Designing a minibinder for an FCP1 homology domain

The site on this target, an FCP1 homology domain-containing protein from Bacteroidota, poses a problem of mixed chemistry. Much of it is built from loops, where acidic and basic side chains lie among a few exposed hydrophobic ones. A binder has to cover the greasy parts while compensating any polar group it takes away from water.

The target sequence is: MRKPTLILDLDGVLITTPMWKADEIDADGYSKFNANCVTNLNKLLSVFECDIILSSTRRTVKKLDEFNEIFKYRQINCPIKSFLPIYDHCKNRKEEIEQYINESDIVDFLIIDDDKSLNSLNPSIQNKLVRTELIKGFNEEKLNEAIRIIKRS

The starting design, a helical minibinder of 68 residues, is: QNEEEELSEEEIEFLKELEEEDSLIRFLYMEARAAGVPFAEAKRAVREGEGMTNAEVIRLFKRIIEAQ

In silico complex, binder last:
């Protein structure tokens, strides 16, 4: 059975630090996640059994095992299966996501991300996008939007 | 804390512009500033990185961060 894919960002999704402030640091030495956003993610995961693919730019400076420790410490109820690949030729998040979906042939997916380039996604991909706002993250409004999307699939 | 309290109008305007930028450029700018790269140099790197591939912009910012 193929699980659907959750393509999950961190900044603007689970980390809601304003651009002009440093991240608050949690006891494990890594950036605090917004507790409300983590709660909402776990609510989504309770009704959406999926593989998580981490798309965060932070994947360029940390390993998968380290992020799985970070998620476990913050009680996120699903591990990260893998990173979104780093594509040498891509110029933005839109290109990365379109490349990944095309090369992996996935049809059942959800994207949670705040990146402005995603406004120009192919419509068949864009209708699976929950576009967040940097400061607000994956709040209850965005959780409800995610649930509406997965119910349409 | 006091260092974060009074940003110049130019920095505030740039940060608003940066919110509209690609996620990778935003992240690398913030990493550079945290590493001590001056505002003017980090801003110039954002401008230089426009139109670059992700691999190219990562290398650009790594160079200026490592120079600190």
């Amino acid at each position: 059975m193929r699980k659907p894919t959750l393509i999950l960002d961190l900044d603007g999704v689970l980390i809601t630090t304003p651009m002009w402030k440093a991240d608050e640091i949690d006891a494990d030495g890594y950036s605090k996640f917004n507790a409300n956003c983590v709660t909402n993610l776990n609510k989504l995961l309770s009704v959406f059994e999926c593989d998580i693919i981490l798309s965060s730019t932070r994947r360029t400076v940390k390993k998968l095992d380290e992020f799985n420790e970070i998620f476990k410490y913050r009680q996120i109820n699903c591990p990260i299966k893998s990173f979104l690949p780093i594509y040498d030729h891509c110029k933005n998040r839109k290109e990365e996501i379109e490349q990944y979906i095309n090369e992996s042939d996935i049809v059942d997916f959800l994207i949670i991300d705040d990146d402005k380039s995603l406004n120009s996604l192919n419509p068949s991909i864009q209708n699976k996008l929950v576009r967040t706002e940097l400061i607000k993250g994956f709040n209850e409004e965005k959780l409800n939007e995610a649930i509406r999307i997965i119910k349409r699939s | 804390q006091n260092e974060e309290e009074e940003l110049s109008e130019e920095e505030i305007e740039f940060l608003k512009e940066l919110e509209e930028e690609d996620s990778l450029i935003r992240f690398l700018y913030m990493e550079a500033r945290a590493a001590g790269v001056p505002f003017a140099e980090a801003k110039r790197a954002v401008r230089e990185g426009e139109g670059m591939t992700n691999a190219e912009v990562i290398r650009l910012f790594k160079r200026i961060i490592e120079a600190q």

All structures and binding changes described here are computational predictions, not experimental observations. Each variant is made from the best design so far, called the reference, and is compared with it. Mutations are carried forward only when a variant becomes the new reference.

The first variant combines L15M and A55N and is expected to reduce affinity greatly. In the binder's first helix, Leu15 rests against target Trp20, and methionine keeps that contact while also reaching target Met19. In the fourth helix, Asn55 stays against target Asp88, as alanine does, and adds a hydrogen bond to it. These apparent gains do not explain the result.

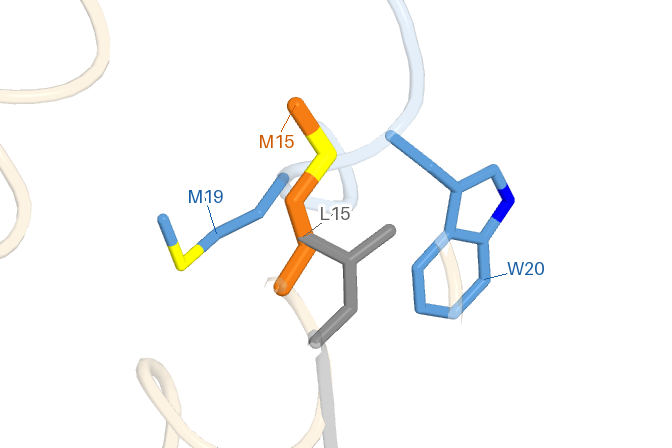
L15M beside target Met19 and Trp20, with the old side chain in gray, the new one in orange and target residues in blue. Here and below, any dashes link polar atoms that lie close in one sampled model; the text counts only contacts that most of the models share.

E19F with D22N is also expected to reduce affinity by a large margin. Binder Phe19 meets the same target residues as the glutamate, Met19 and Leu134. In the following loop, binder Asp22 lies against target Asn92 and hydrogen-bonds to the backbone of target Arg93, whereas Asn22 only grazes that region. Removing a negative charge near target Asp115 might seem helpful, but the lost loop contacts may matter more.

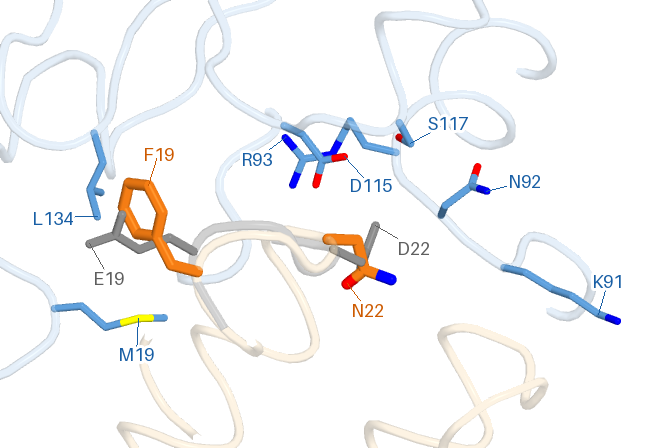
D22N and E19F with target Met19, Asn92, Arg93, Asp115 and Leu134.

For S23T and R26K, both in the second helix, the expectation is sharply reduced affinity. Binder Thr23 preserves the serine's hydrogen bonds to target Asp115 and touches target Thr57. Lys26 still leans on target Met19 but lacks the arginine's salt bridge to target Asp114, and binder Asp22 loses its hydrogen bond. Lysine may be unable to match the reach and geometry of a guanidinium group, though the pairing leaves the cause open.

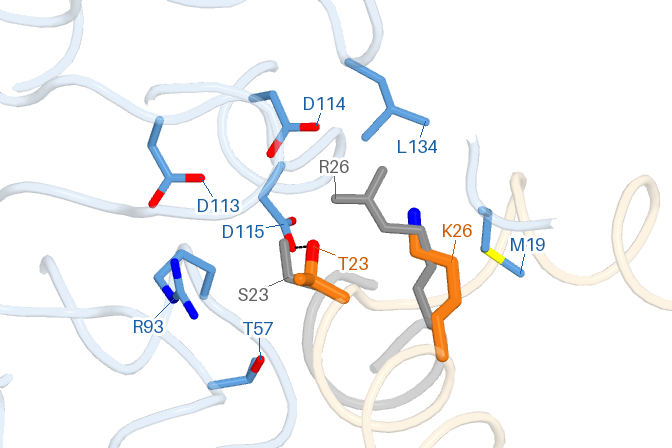
S23T and R26K with target Met19, Thr57, Asp114 and Asp115.

L18S, alone in the first helix, is expected to reduce affinity. The leucine covers part of target Met19, which serine hardly reaches, and binder Met30 loses contact with that methionine too. The Asp22 hydrogen bond from the binder's loop also goes. A small polar side chain probably leaves this hydrophobic patch poorly covered.

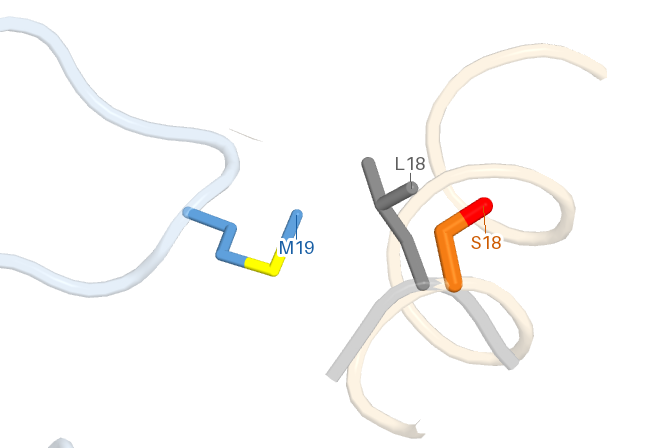
L18S next to target Met19.

Combining E19D and E20R is expected to reduce affinity. The shorter binder Asp19 keeps target Met19 but gives up target Leu134. Reversing the charge at binder position 20 removes a salt bridge to target Lys116, and binder Leu18 and Met30 both come away from target Met19. Either the electrostatic loss or the looser packing could be responsible.

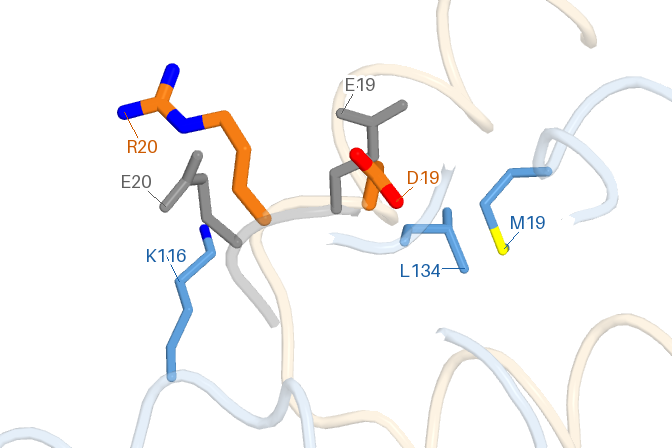
E19D and E20R with target Met19, Lys116 and Leu134.

The loop mutations E4Q and T53L are expected to leave affinity essentially unchanged. Binder Glu4 only brushes the target, and glutamine makes no lasting contact. Leu53 exchanges the threonine's hydrogen bond to the backbone of target Asp88 for contact with target Lys91, while staying against target His89. The trade appears about even, and the starting design remains the reference.

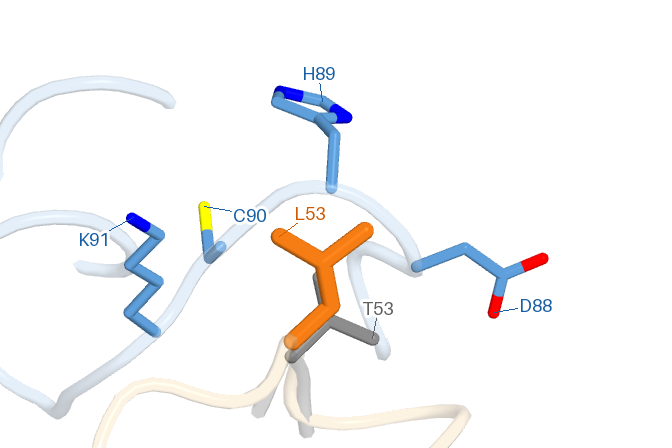
T53L with target Asp88, His89, Cys90 and Lys91.

With L15E and L24A, reduced affinity is expected. Binder Glu15 still lies against target Trp20, but it puts a carboxylate where leucine offers hydrocarbon. In the second helix, Ala24 scarcely reaches target Thr57, which the leucine contacts. Both mutations remove nonpolar surface from the interface, and either could account for the result.

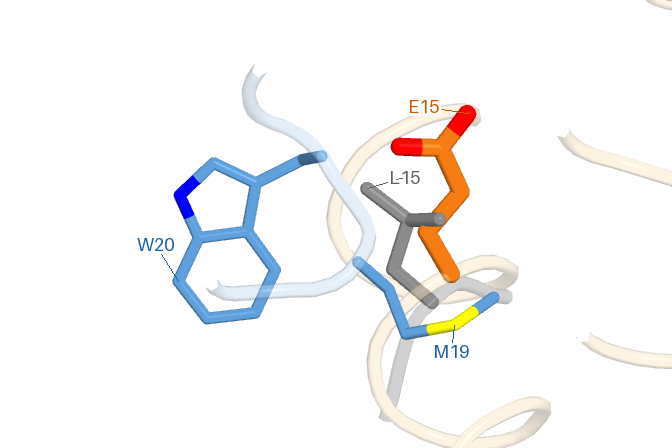
L15E beside target Met19 and Trp20.

The variant carrying E21D and M30R is expected to enhance affinity and becomes the reference. Binder position 21 goes from no stable contact to a glancing one with target Lys116. The larger structural change is in the second helix, where Met30 touches only target Met19. Arg30 keeps that contact and, on the target, adds salt bridges to Asp11 and Asp23, contact with Thr17 and a hydrogen bond to the Lys21 backbone. This oxygen-rich setting plausibly suits a guanidinium despite the nearby target Arg58. M30R is the likelier contributor, although it is not tested alone.

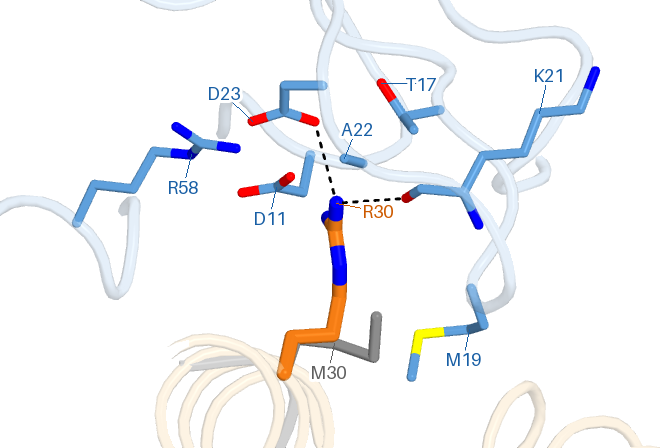
M30R with target Asp11, Thr17, Met19, Lys21, Asp23 and Arg58.

On this new reference, E19A with N54L is expected to reduce affinity. Alanine largely withdraws binder position 19 from target Met19 and Leu134. In the fourth helix, binder Asn54 hydrogen-bonds to the backbone of target Cys90 through both its main chain and its side chain. Leucine keeps the main-chain bond but cannot make the other, and it brings hydrocarbon against target Glu96.

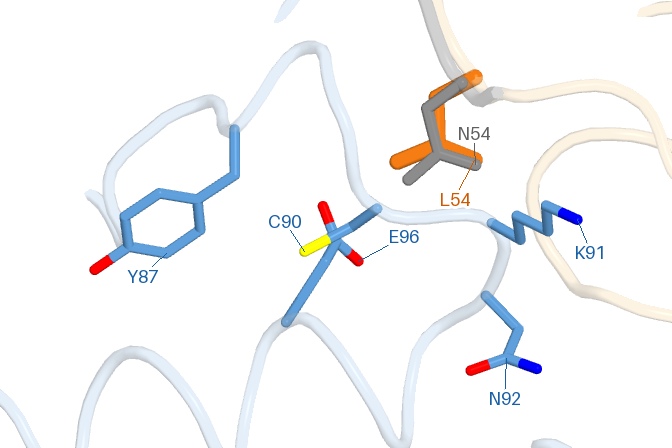
N54L with target Tyr87, Cys90, Lys91, Asn92 and Glu96.

N54L by itself is likewise expected to reduce affinity, so the previous result need not depend on E19A. The leucine fits against target Cys90, Lys91, Asn92 and Glu96, but the side-chain hydrogen bond is again missing. Broader contact with this polar surface apparently does not repay that loss.

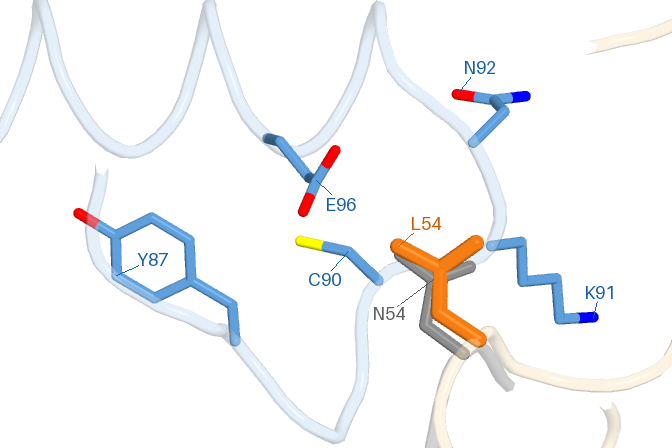
N54L among target Cys90, Lys91, Asn92 and Glu96.

E19R and D22A together are expected to reduce affinity severely. Binder Arg19 retains target Leu134 but leaves target Met19. Ala22 removes the like-charge pairing with target Asp115, yet binder Ser23 sits less closely against that aspartate and binder Glu20 loses a backbone hydrogen bond to target Lys116. Asp22 may help shape the binder's loop, though its effect cannot be separated from that of E19R.

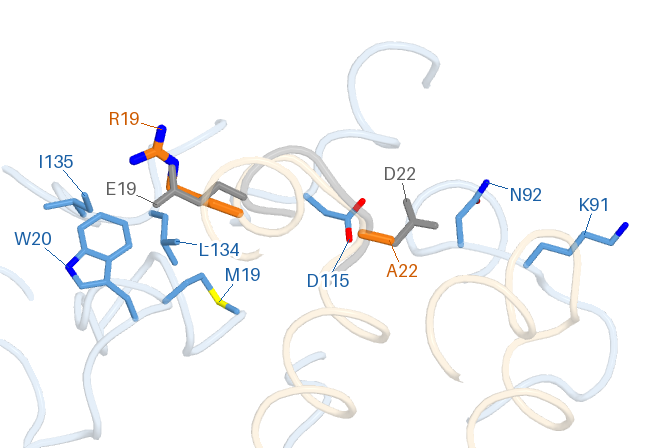
E19R and D22A with target Met19, Asn92, Asp115 and Leu134.

A large reduction in affinity is expected from R26A with M52I. Binder position 52 only skims target Lys91 with either side chain. Ala26 still touches target Met19, but the salt bridge to target Asp114 disappears, and binder Ser23 loses its backbone hydrogen bond to target Asp115. As with the lysine variant, this suggests that Arg26 secures the second helix against these adjacent aspartates.

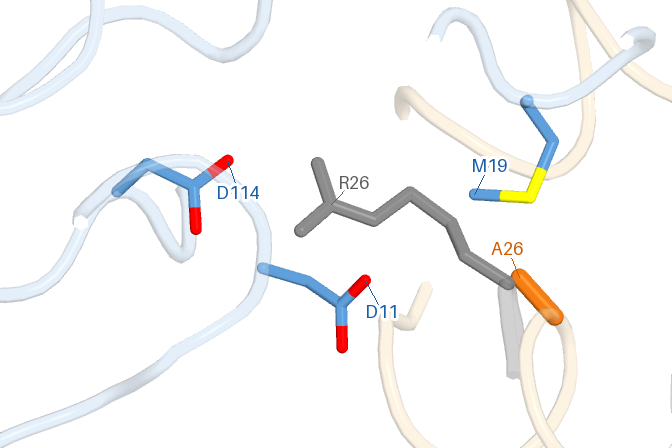
R26A with target Asp11, Met19 and Asp114.

The single mutation L24T is expected to enhance affinity, and it joins E21D and M30R in the reference. Where leucine simply rests against target Thr57, threonine forms a hydrogen bond with it. Binder Ser23 also gains a hydrogen bond to target Arg93, and binder Asn54 one to target Glu96. A compact side chain with a hydroxyl seems to suit this polar spot while keeping a contact that alanine nearly loses.

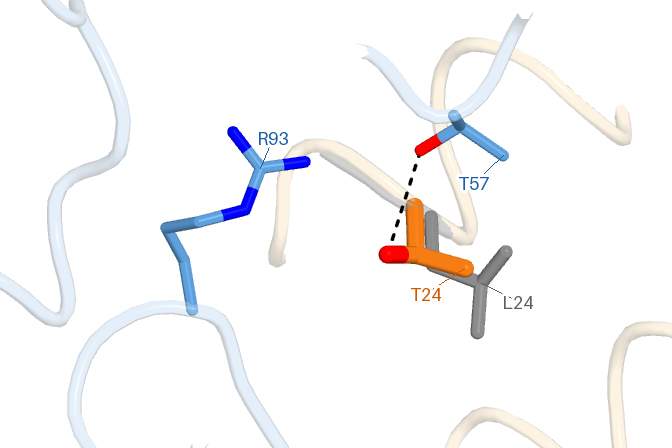
L24T with target Thr57 and Arg93.

Pairing E19F with F27E is expected to reduce affinity greatly. The prediction gives no reliable placement for this binder, so its new contacts cannot be read. In the reference, binder Glu19 touches target Met19, and binder Phe27 lies across target Thr57 and Arg58. Replacing the ring with a carboxylate in an aspartate-rich site is a plausible cause, but E19F also appears in an earlier unfavorable pair.

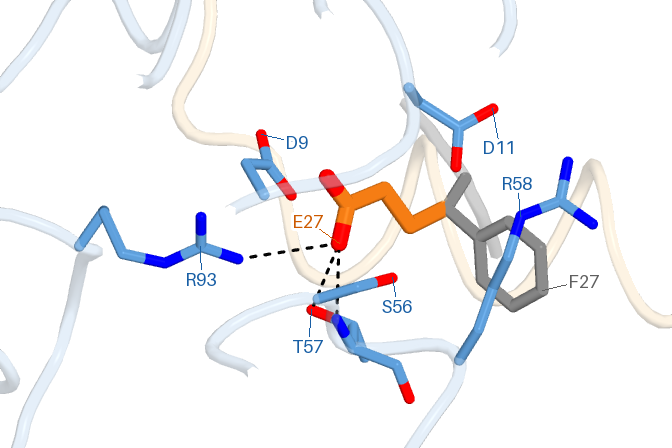
F27E with target Asp9, Asp11, Thr57 and Arg58.

D22T with R26Y is expected to reduce affinity steeply. Binder Thr22 keeps little of the aspartate's contact with target Asn92. Tyr26 reaches target Met19 and Leu134 but cannot replace the salt bridge to target Asp114. Elsewhere, binder Arg30 loses its salt bridge to target Asp11, and binder Leu15 and Leu18 each give up a hydrophobic contact, suggesting a disturbance that extends beyond the mutated positions.

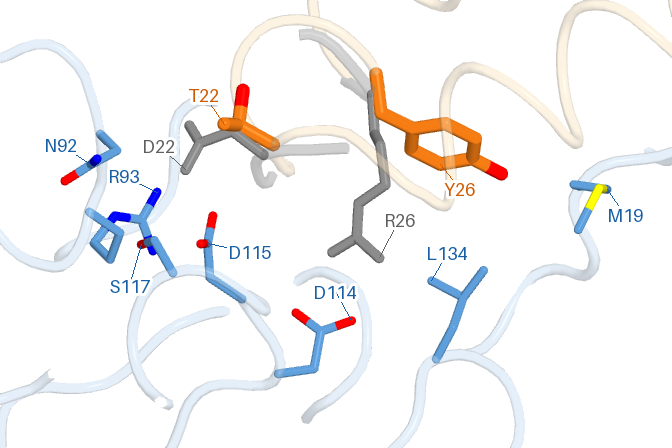
D22T and R26Y with target Met19, Asn92, Asp114, Asp115 and Leu134.

N54L, now made in the reference containing Thr24, is expected to leave affinity about the same and is not kept. The main-chain bond to target Cys90 survives, and leucine lies against target Lys91, Asn92 and Glu96. In this reference the asparagine side chain bonds to target Glu96 instead of the Cys90 backbone. That interaction may be cheaper to surrender, which would explain why the same mutation fares differently in the two backgrounds.

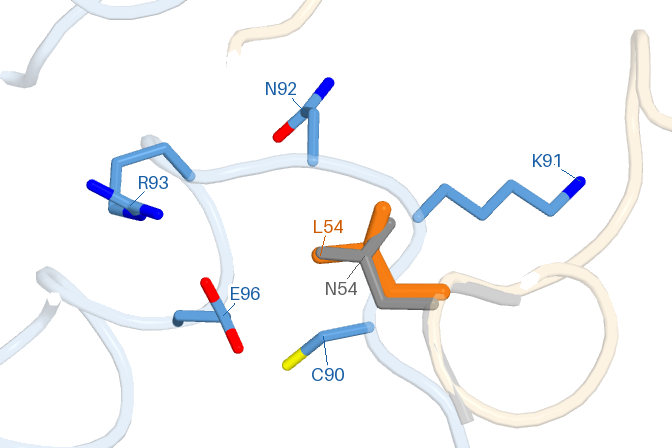
N54L with target Cys90, Lys91, Asn92, Arg93 and Glu96.

R30Y on its own is expected to reduce affinity greatly. Tyrosine touches target Ala22 and hydrogen-bonds to the backbone of target Asp23, but it forfeits the arginine's salt bridges to target Asp11 and Asp23 and its contacts with target Thr17, Met19 and Lys21. With nothing else mutated, this is the clearest evidence for the value of binder Arg30. Its charge and its ability to donate hydrogen bonds in several directions probably both contribute.

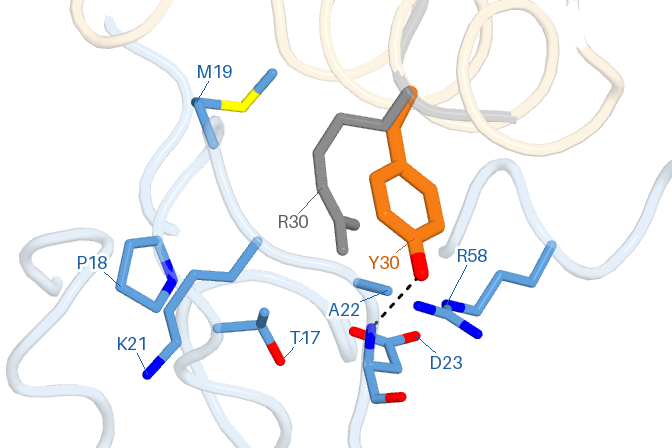
R30Y with target Thr17, Met19, Lys21, Ala22 and Asp23.

L15F with E31R is expected to enhance affinity, and both mutations enter the reference. Binder Phe15 contacts target Met19 and Trp20, as the leucine does in this background, but offers them a broader, aromatic face. In the second helix, Glu31 has no persistent partner, whereas Arg31 lies against target Val61, which binder Phe27 now also reaches. Binder Thr24 loses its hydrogen bond to target Thr57 while staying in contact. Better packing at either mutated position could explain the gain.

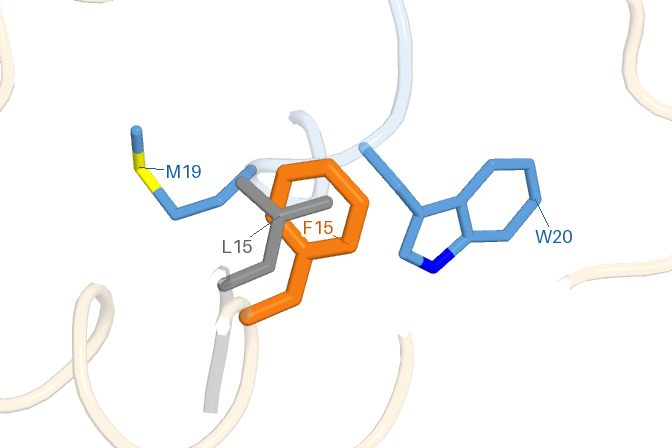
L15F beside target Met19 and Trp20.

This variant is the best design overall. It carries L15F, E21D, L24T, M30R and E31R, its interface is predicted with confidence, and its affinity is expected to be greatly enhanced over that of the starting design.

Its sequence is: QNEEEELSEEEIEFFKELEEDDSTIRFLYRRARAAGVPFAEAKRAVREGEGMTNAEVIRLFKRIIEAQ

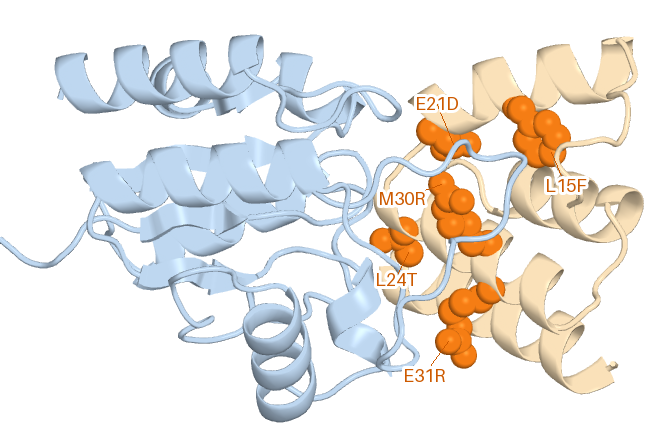
The whole final complex, with the target in pale blue, the binder in pale orange and the side chains that differ from the start as orange spheres.

Taken together, the predictions favor a binder whose second helix presents arginines to the target's oxygen-rich loops. Binder Arg26 pairs with target Asp114, and every variant replacing it fares much worse, although each carries another mutation. Binder Arg30 forms salt bridges when first introduced, while in the final model it hydrogen-bonds to the backbone of target Thr17, Pro18 and Lys21. Along the same helix, the favored design has Ser23 bonding to target Asp115, a small polar Thr24 against target Thr57, and Phe27 spanning target Thr57, Arg58 and Val61, with Arg31 alongside.

Around this core, the predictions favor sizeable hydrophobic side chains at binder positions 15 and 18 to cover target Met19 and Trp20. On the other flank, binder Asn54 holds the target backbone at Cys90, and leucine there is at best neutral. The clearest things to avoid are tyrosine in place of binder Arg30 and serine in place of binder Leu18. On the weaker evidence of paired mutations, the predictions also favor keeping the binder's Glu19, Glu20 and Asp22, and avoiding acidic side chains at its positions 15 and 27.